Target, a DUF3006 domain-containing protein from Halobacteriales: MTADGSNVADGRYTAVLDRFETTDGGEELAVLLLESGDEVVAERAIPTWRLPENARRQDAVLELALRNGYVVSMTYDPETTERRTEEAQSRFDRLAERPGEESGDGNGKS

Starting antibody Fv, heavy and light variable domains: VH: QVQLVESGGGVAQPGRSLRLSCAASGFTFSKAGMHWVRQAPGKGLEWVAGISYFGLFIYYTDSVKGRFTISRDNSRSTLYLDINSLRAEDTAVYYCARLVRFGGFGFFELWGLGTLVTVSS VL: DIQVTQSPSSLSAFVGDRVTITCRASQGKSNNFNWYQQKPGRAPKLLISSATFLRRGVPSRFTASGSGTHFTLTISSLQPEDFATYYCQQLENSVRPAFGGGTKVDIK

Predicted complex (target, then binder):
């Protein structure tokens, strides 16, 4: 295990910029979620200045390469970024549904 | 069938320890930031701890630092809270909650029903 | 850490009344501000996310406004099912929540 939040094989991964964090020393880190298929398999934090400038935004999609557990290359994917942003808007609209314990709260207009 | 189910609550003496568990089902657990929120009887909601998708970032409210440990096991879709050095003020219903994120916003859309921890002598 | 102050802590109202609940955050970072309803013995339910977006299935009599450090929830015509406790919540950097102290809305 390196300084990352998981241990995955070296190779290429699709990654999504999830959020920004600030260290106690004031450095901004971009948190990247590494995907394999439909699953998130790792997260990595890198200084924001290491990202391509056009990828320094939440939900940016990148192609990463890992070597010895470290991110060694990054390429921004604007087409996938745009497509996933549209798909995320659709999921946002569906989050008004209550999953789980109660099927109806009785407060809707009738 | 998306749900969160907490367990592990009960009565404990001050200074003892408990482990709370939260079993998740119906969604991809590794894609969710997970949190514990507690509510003392008759009181308001108090955020306790949060953990990122693989534990790279872990957050605690100040009053529990050094005593509580949040962790997760993604292979079992389970969130944990280890509560050590229990105090009377830790008496509360403990909820697990899934953080949903969209476009720089976050909110707790999914909550469990909670598990009661009672600390008494 | 962000601190969120919610007022009033309680109120009594008649069915049909207009009620307003106010929250102030110690820092005005974003509109990442949410409102929850909680009935006794139940988990909180998300009503409004991202300051003003009413969640699906929530009645239109619930509205919210605000930005920066000042946010309000209004129930335009209180109904029997609305008697509950309401919480606001700010989410710093989308990961660190801070809840208001709650407002208990009681039947008068």
């Amino acid at each position: 295990m390196t300084a990352d939040g998981s241990n995955v094989a070296d190779g290429r991964y699709t990654a999504v910029l999830d959020r920004f964090e600030t260290t106690d020393g004031g450095e901004e880190l971009a948190v990247l979620l590494l995907e394999s298929g439909d699953e998130v398999v790792a997260e990595r934090a890198i200084p924001t200045w290491r990202l391509p400038e056009n990828a320094r935004r939440q939900d940016a999609v990148l192609e990463l390469a890992l070597r010895n557990g470290y991110v060694v290359s990054m390429t921004y994917d604007p087409e996938t970024t745009e497509r996933r942003t549209e798909e995320a808007q659709s999921r946002f609209d569906r989050l008004a549904e209550r999953p789980g314990e109660e099927s109806g709260d009785g407060n809707g207009k009738s | 069938q998306v749900q969160l189910v907490e367990s592990g609550g009960g009565v404990a003496q001050p200074g003892r320890s408990l482990r709370l568990s939260c079993a998740a089902s119906g969604f991809t657990f590794s894609k969710a930031g997970m949190h514990w929120v507690r509510q003392a009887p008759g009181k308001g909601l108090e955020w306790v701890a949060g953990i990122s998708y693989f534990g790279l970032f872990i957050y605690y409210t100040d009053s529990v630092k050094g005593r509580f440990t949040i962790s997760r096991d993604n292979s079992r879709s389970t969130l944990y809270l280890d509560i050590n050095s229990l105090r009377a003020e830790d008496t509360a219903v403990y909820y697990c909650a899934r953080l949903v994120r969209f476009g720089g916003f976050g909110f707790f859309e999914l909550w469990g029903l909670g598990t009661l921890v009672t600390v008494s002598s | 850490d962000i601190q969120v102050t919610q007022s009033p802590s309680s109120l009594s109202a008649f069915v049909g009344d207009r009620v307003t609940i106010t929250c102030r955050a110690s820092q005005g970072k974003s509109n990442n501000f949410n409102w929850y309803q909680q009935k006794p013995g139940r988990a909180p339910k998300l009503l409004i996310s991202s300051a003003t977006f009413l969640r699906r299935g929530v009645p239109s009599r619930f509205t919210a406004s605000g930005s920066g450090t000042h946010f309000t929830l209004t129930i335009s015509s209180l109904q029997p099912e609305d008697f509950a406790t309401y919480y606001c919540q700010q989410l710093e950097n989308s990961v660190r929540p801070a809840f208001g102290g709650g407002t208990k809305v009681d039947i008068k």

The site spans an acidic strand surface, from Asp18 to Glu21 and around Glu43, and a helical region near Phe92. The heavy chain, especially CDR-H2, covers the strands, while CDR-H3 and CDR-L2 reach toward the helix. Numbering is sequential along each chain, and residues not marked heavy or light belong to the target. All structures and binding effects here are computational predictions, with no experimental measurement behind them.

Trial 1. With the starting design as the baseline, heavy p.Phe54Ile, p.Gly55Arg and p.Gly104Asn with light p.Asn93Glu lower predicted affinity sharply. Heavy Phe54 normally lies against Gly5, Ser6 and Val40 through Glu43, and the heavy Gly104 backbone hydrogen-bonds to Gln58. The variant cannot be placed reliably, so the responsible replacement is unknown. The start remains the working design.

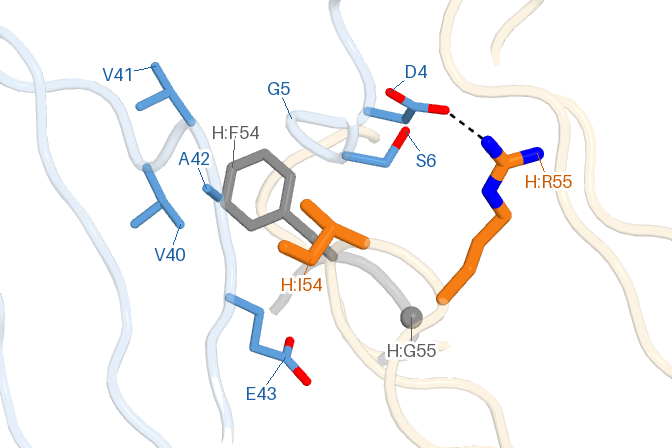
Heavy p.Phe54Ile and p.Gly55Arg near target Gly5 and Val40 through Glu43, with old side chains gray, new ones orange and target residues blue. Dashes in these pictures mark polar contacts in a single prediction; the text counts only contacts that most of the models share.

Trial 2. Once heavy p.Lys31Arg is made, the predicted interaction is preserved as in the working design. This CDR-H1 position keeps its hydrogen bond to the Asp38 backbone and its contact with Val40, losing only the packing against Glu39. Either long, positive side chain appears to suit this acidic edge. Lysine stays.

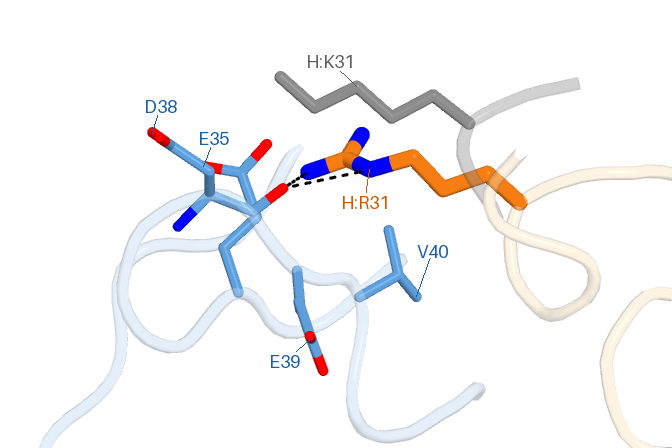
Heavy p.Lys31Arg beside target Glu35, Asp38, Glu39 and Val40.

Trial 3. Variant heavy p.Leu56Trp, scored against the target: a loss in predicted affinity. The CDR-H2 leucine rests along Glu43, Arg44 and Ala45, whereas tryptophan yields no dependable binding geometry. Its double ring may be too bulky here, and leucine is retained.

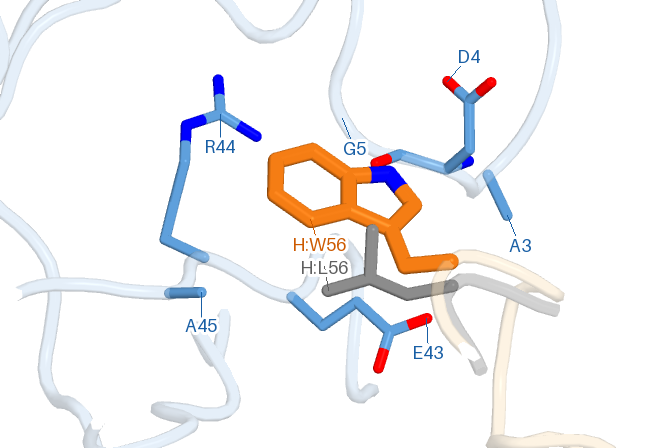
Heavy p.Leu56Trp near target Asp4, Glu43, Arg44 and Ala45.

Trial 4. Against the working design, heavy p.Ser52Val and p.Tyr59Phe greatly lower predicted affinity. Both remove CDR-H2 hydroxyls that hydrogen-bond to carboxylates, heavy Ser52 to Glu43 and heavy Tyr59 to Glu21. Leaving an acid without its partner could be costly, but the variant's placement is uncertain and the two effects cannot be separated. Both are dropped.

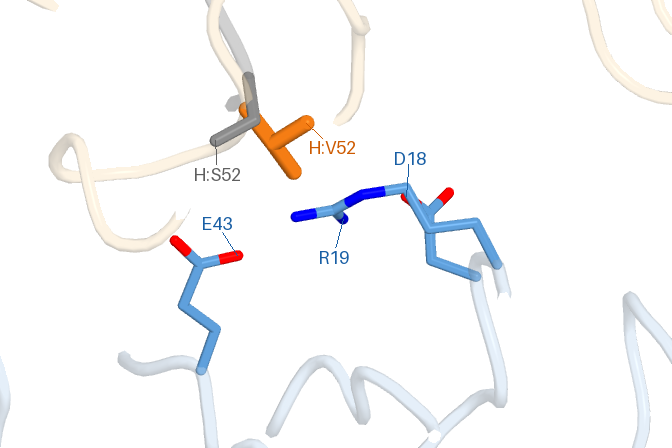
Heavy p.Ser52Val with target Asp18, Arg19 and Glu43.

Trial 5. Once heavy p.Ser30Ala, p.Phe54Ile, p.Phe57Leu and p.Arg101Tyr are made, the predicted interaction is severely undermined. The set removes the hydroxyl that bonds to the Val40 backbone, both CDR-H2 phenylalanine rings and the CDR-H3 charge that pairs with Asp18. No credible complex emerges to show which loss matters most, and the set is discarded.

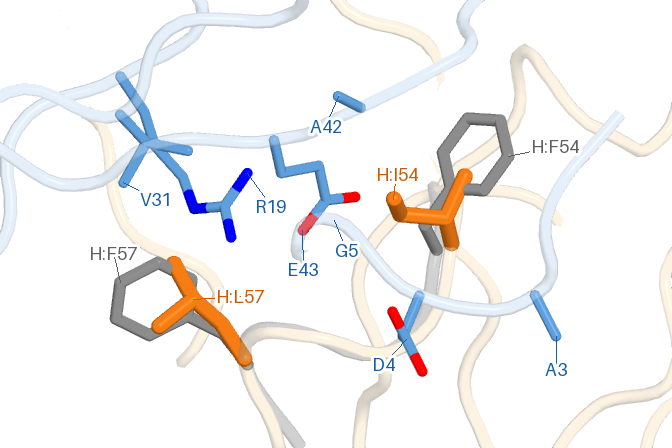
Heavy p.Phe54Ile and p.Phe57Leu near target Gly5, Val31, Ala42 and Glu43.

Trial 6. Variant heavy p.Tyr53Leu with p.Tyr59Ser, assessed against the target: a loss in predicted affinity. Heavy Leu53 keeps Leu33 and reaches Val40 but gives up Asp18 and Glu43, while heavy Ser59 no longer holds Glu21. The antibody shifts, gaining a backbone hydrogen bond from light Ser94 to Phe20 but bringing heavy Arg101 near the like-charged Arg19. The combined losses seem to outweigh the gains, so both tyrosines stay.

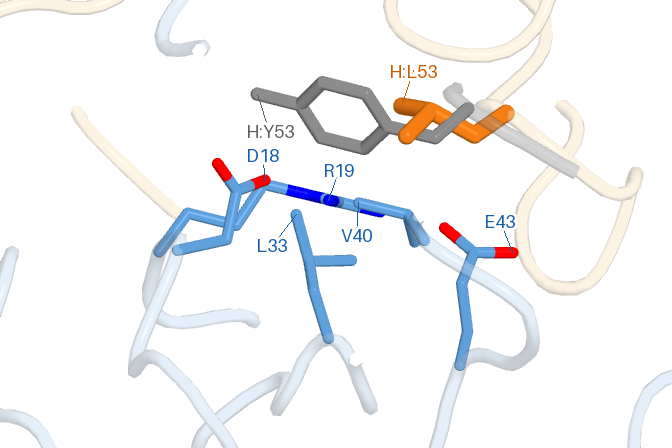
Heavy p.Tyr53Leu among target Asp18, Leu33, Val40 and Glu43.

Trial 7. With the working design as the baseline, heavy p.Phe57Asp lowers predicted affinity steeply. The phenylalanine covers Val31, Ala45 and Glu21. Aspartate gives no trustworthy pose, plausibly because it removes that nonpolar cover and puts a negative charge beside Glu21. Phenylalanine is kept.

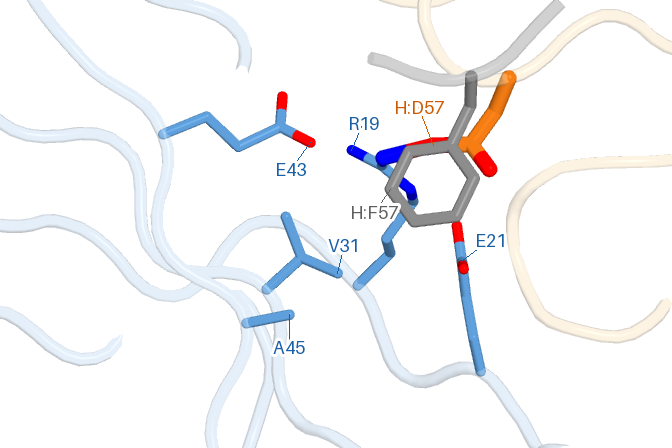
Heavy p.Phe57Asp near target Glu21, Val31 and Ala45.

Trial 8. Once heavy p.Tyr53His is made, the predicted interaction is strengthened. The smaller ring retains only Leu33, losing the Asp18 hydrogen bond and Glu43 contact. As the pose moves, heavy Arg101 loses its bond to the Asp18 backbone and approaches Arg19. These contacts do not explain the gain. The histidine variant becomes the working design.

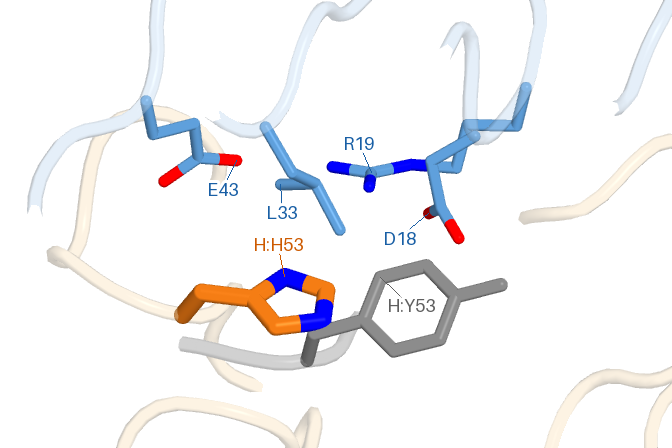
Heavy p.Tyr53His with target Asp18, Arg19, Leu33 and Glu43.

Trial 9. Variant heavy p.Phe57Tyr and p.Gly104Met with light p.Thr52Gly and p.Phe53Leu, scored against the target: a loss in predicted affinity. Heavy Tyr57 holds Glu21 and Val31 but not Ala45, and light Leu53 loses the phenylalanine's contact with Phe92. The other two positions contribute little contact before or after. Reduced nonpolar packing is a possible cause, though the whole pose also shifts. None is carried forward.

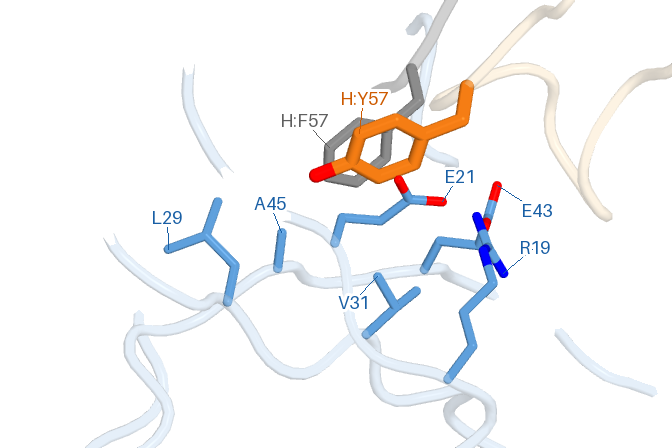
Heavy p.Phe57Tyr near target Glu21, Val31 and Ala45.

Trial 10. Relative to the working design, heavy p.Ser52His and p.Phe57Val with light p.Arg55Ser and p.Val95Leu lower predicted affinity substantially. The heavy replacements remove the hydroxyl serving Glu43 and the ring over Val31, while the original light residues only graze the target. That casts suspicion on the heavy pair, but without a reliable model it remains an inference. All are dropped.

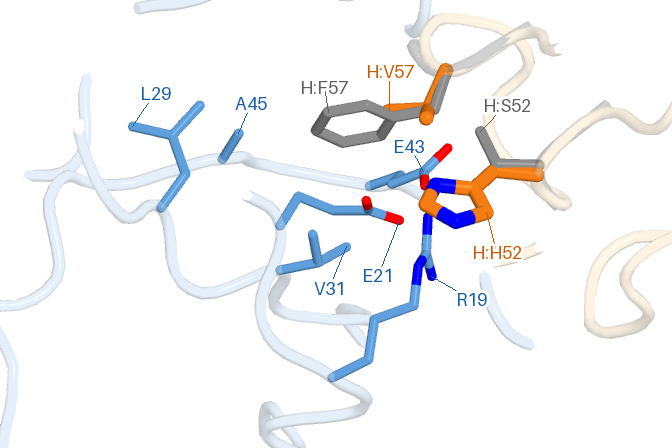
Heavy p.Phe57Val and p.Ser52His, laid onto the earlier design's pose, with target Glu21, Val31, Glu43 and Ala45.

Trial 11. Once heavy p.Ser30Gly, p.Leu56Met and p.Phe102Tyr and light p.Leu54Phe are made, the predicted interaction is severely undermined. Heavy Gly30 cannot supply the side-chain hydrogen bond to Val40, heavy Met56 loses Asp4, and heavy Tyr102 keeps Ala88 but loses Phe92. Light position 54 stays peripheral. In the shifted pose, a new salt bridge from light Arg56 to Glu97 apparently cannot compensate. The working design stands.

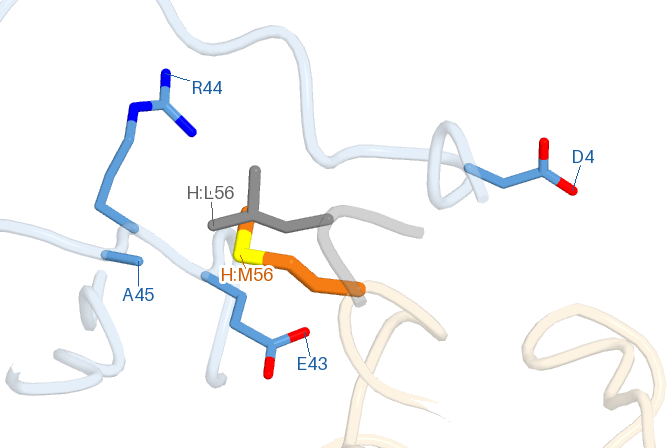
Heavy p.Leu56Met beside target Asp4, Glu43, Arg44 and Ala45.

Trial 12. Variant light p.Thr52Leu with p.Arg55Leu, assessed against the target: essentially no change in predicted affinity. In CDR-L2, light Leu52 gains contact with Phe92 and light Leu55 only brushes Leu95, while heavy Phe54 loses Ser6. The added nonpolar contact brings no net benefit, and neither replacement is adopted.

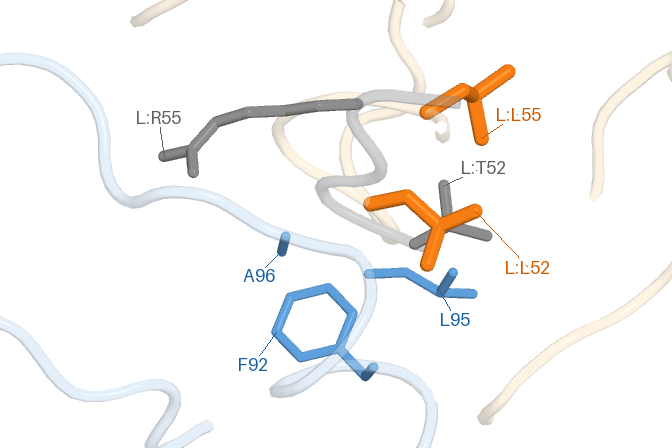
Light p.Arg55Leu and p.Thr52Leu near target Phe92, Leu95 and Ala96, with the old binder laid onto the new pose.

Trial 13. Compared with the working design, heavy p.Tyr59Gln keeps predicted affinity at baseline. Glutamine loses the hydrogen bond and packing with Glu21, but the antibody repositions so that heavy Ser30 bonds to Glu39 and rests against Val40. The Glu21 bond thus looks dispensable or readily offset. Tyrosine stays.

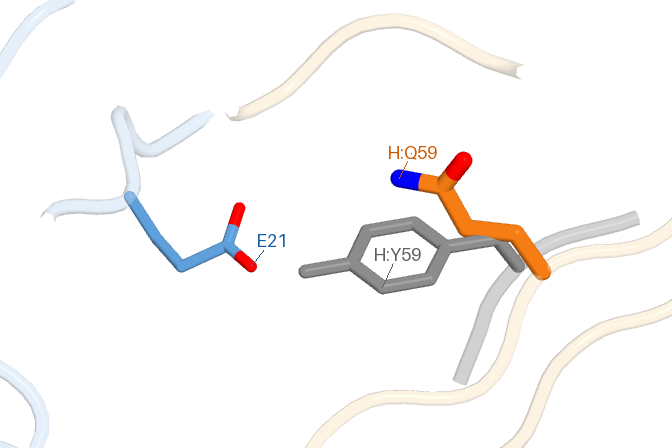
Heavy p.Tyr59Gln with target Glu21.

Trial 14. Once heavy p.Gly33Tyr and p.Phe54Val are made, the predicted interaction is strengthened. Heavy Tyr33 reaches Arg19, where glycine offered no steady contact. Heavy Val54 gives up Ser6 but preserves the contacts from Val40 through Glu43, including its backbone hydrogen bond. Heavy Thr28 and Ser30 gain hydrogen bonds to Asp38 and Glu39, respectively, and heavy Arg101 no longer crowds Arg19, although Ala45 contacts are lost. Better seating of CDR-H1 may explain the gain, which belongs to the pair. Both enter the working design.

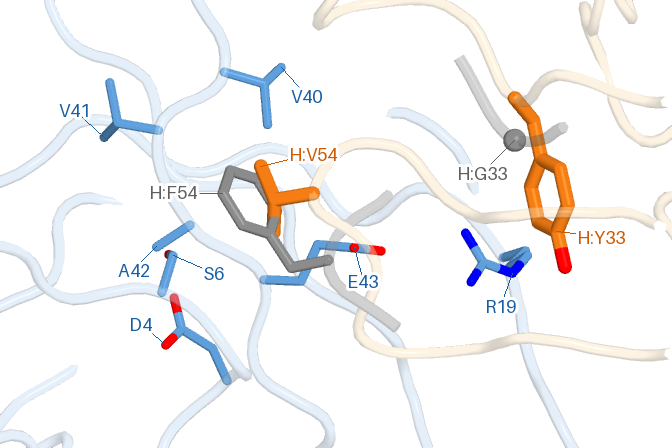
Heavy p.Phe54Val and p.Gly33Tyr near target Arg19 and Val40 through Glu43.

Trial 15. Variant heavy p.Leu56Phe with p.Tyr59Phe, scored against the target: no appreciable change in predicted affinity. Heavy Phe56 keeps the Glu43 contacts and adds Asp4, while heavy Phe59 loses the Glu21 hydrogen bond. Neither is retained. Tolerance of the latter replacement here suggests that heavy p.Ser52Val was the costlier part of trial 4, though the background differs.

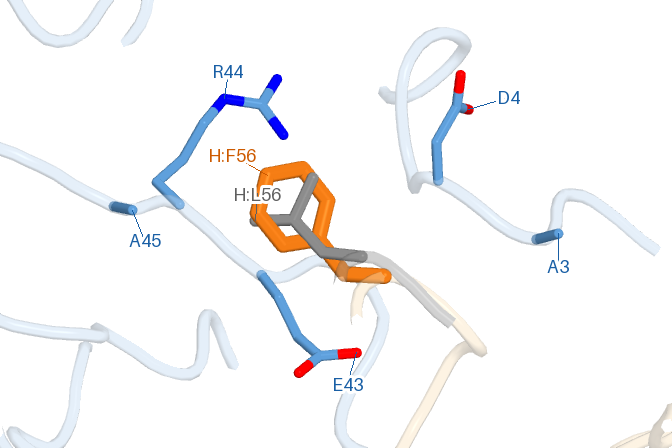
Heavy p.Leu56Phe near target Asp4, Glu43, Arg44 and Ala45.

Trial 16. With the working design as the baseline, heavy p.Lys31Arg and p.His53Tyr with light p.Phe53Tyr and p.Arg55Leu raise predicted affinity. Heavy Arg31 forms a salt bridge with Glu35 in place of lysine's with Asp38, keeping the Asp38 backbone bond. Heavy Tyr53 recovers its Asp18 hydrogen bond and reaches Val40. Light Tyr53 settles against Phe92 and Arg98, and light Leu55 against Leu95. Both regions of the site gain contacts, but no single replacement can be credited. Since heavy Arg31 was neutral alone and histidine earlier beat tyrosine, context probably matters. All four are carried forward.

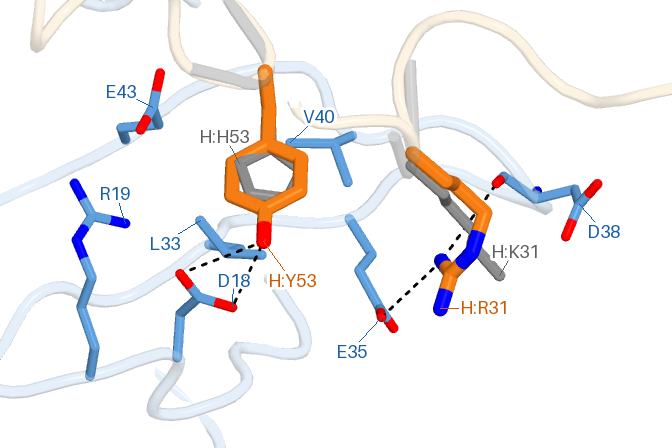
Heavy p.His53Tyr and p.Lys31Arg among target Asp18, Leu33, Glu35, Asp38, Val40 and Glu43.

This variant is the best overall, with a confidently modelled interface and far better predicted binding than the start. It carries heavy p.Lys31Arg, p.Gly33Tyr and p.Phe54Val and light p.Phe53Tyr and p.Arg55Leu, with heavy position 53 back at tyrosine.

Final design: VH: QVQLVESGGGVAQPGRSLRLSCAASGFTFSRAYMHWVRQAPGKGLEWVAGISYVGLFIYYTDSVKGRFTISRDNSRSTLYLDINSLRAEDTAVYYCARLVRFGGFGFFELWGLGTLVTVSS VL: DIQVTQSPSSLSAFVGDRVTITCRASQGKSNNFNWYQQKPGRAPKLLISSATYLLRGVPSRFTASGSGTHFTLTISSLQPEDFATYYCQQLENSVRPAFGGGTKVDIK

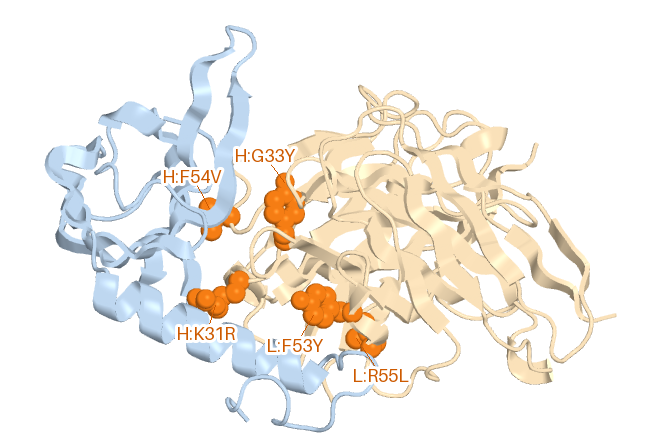
The whole final complex, with the target pale blue, the binder pale orange and side chains that differ from the start as orange spheres.

The predictions favor a binder that meets the acidic strands with hydroxyls and positive charges: heavy Thr28 and Ser30 along Asp38 to Val40, heavy Arg31 at Glu35, heavy Ser52 at Glu43 and heavy Arg101 at Asp18. Between these, they favor nonpolar cover, with heavy Phe57 over Val31, tyrosine or histidine at heavy 53 over Leu33, and compact heavy Val54, accompanied by heavy Tyr33, along Val40 to Glu43. At the helix, the best model sets heavy Phe102, heavy Phe107 and light Tyr53 against Phe92, light Leu55 against Leu95, and light Arg56 in a salt bridge with Glu97. Heavy 59 tolerates losing its hydrogen bond.

The clearest things to avoid are aspartate at heavy 57 and tryptophan at heavy 56. Replacing heavy Ser30, Ser52, Arg101 or Phe102, or putting isoleucine at heavy 54, also accompanies large predicted losses, but only in combinations that leave the individual costs unresolved.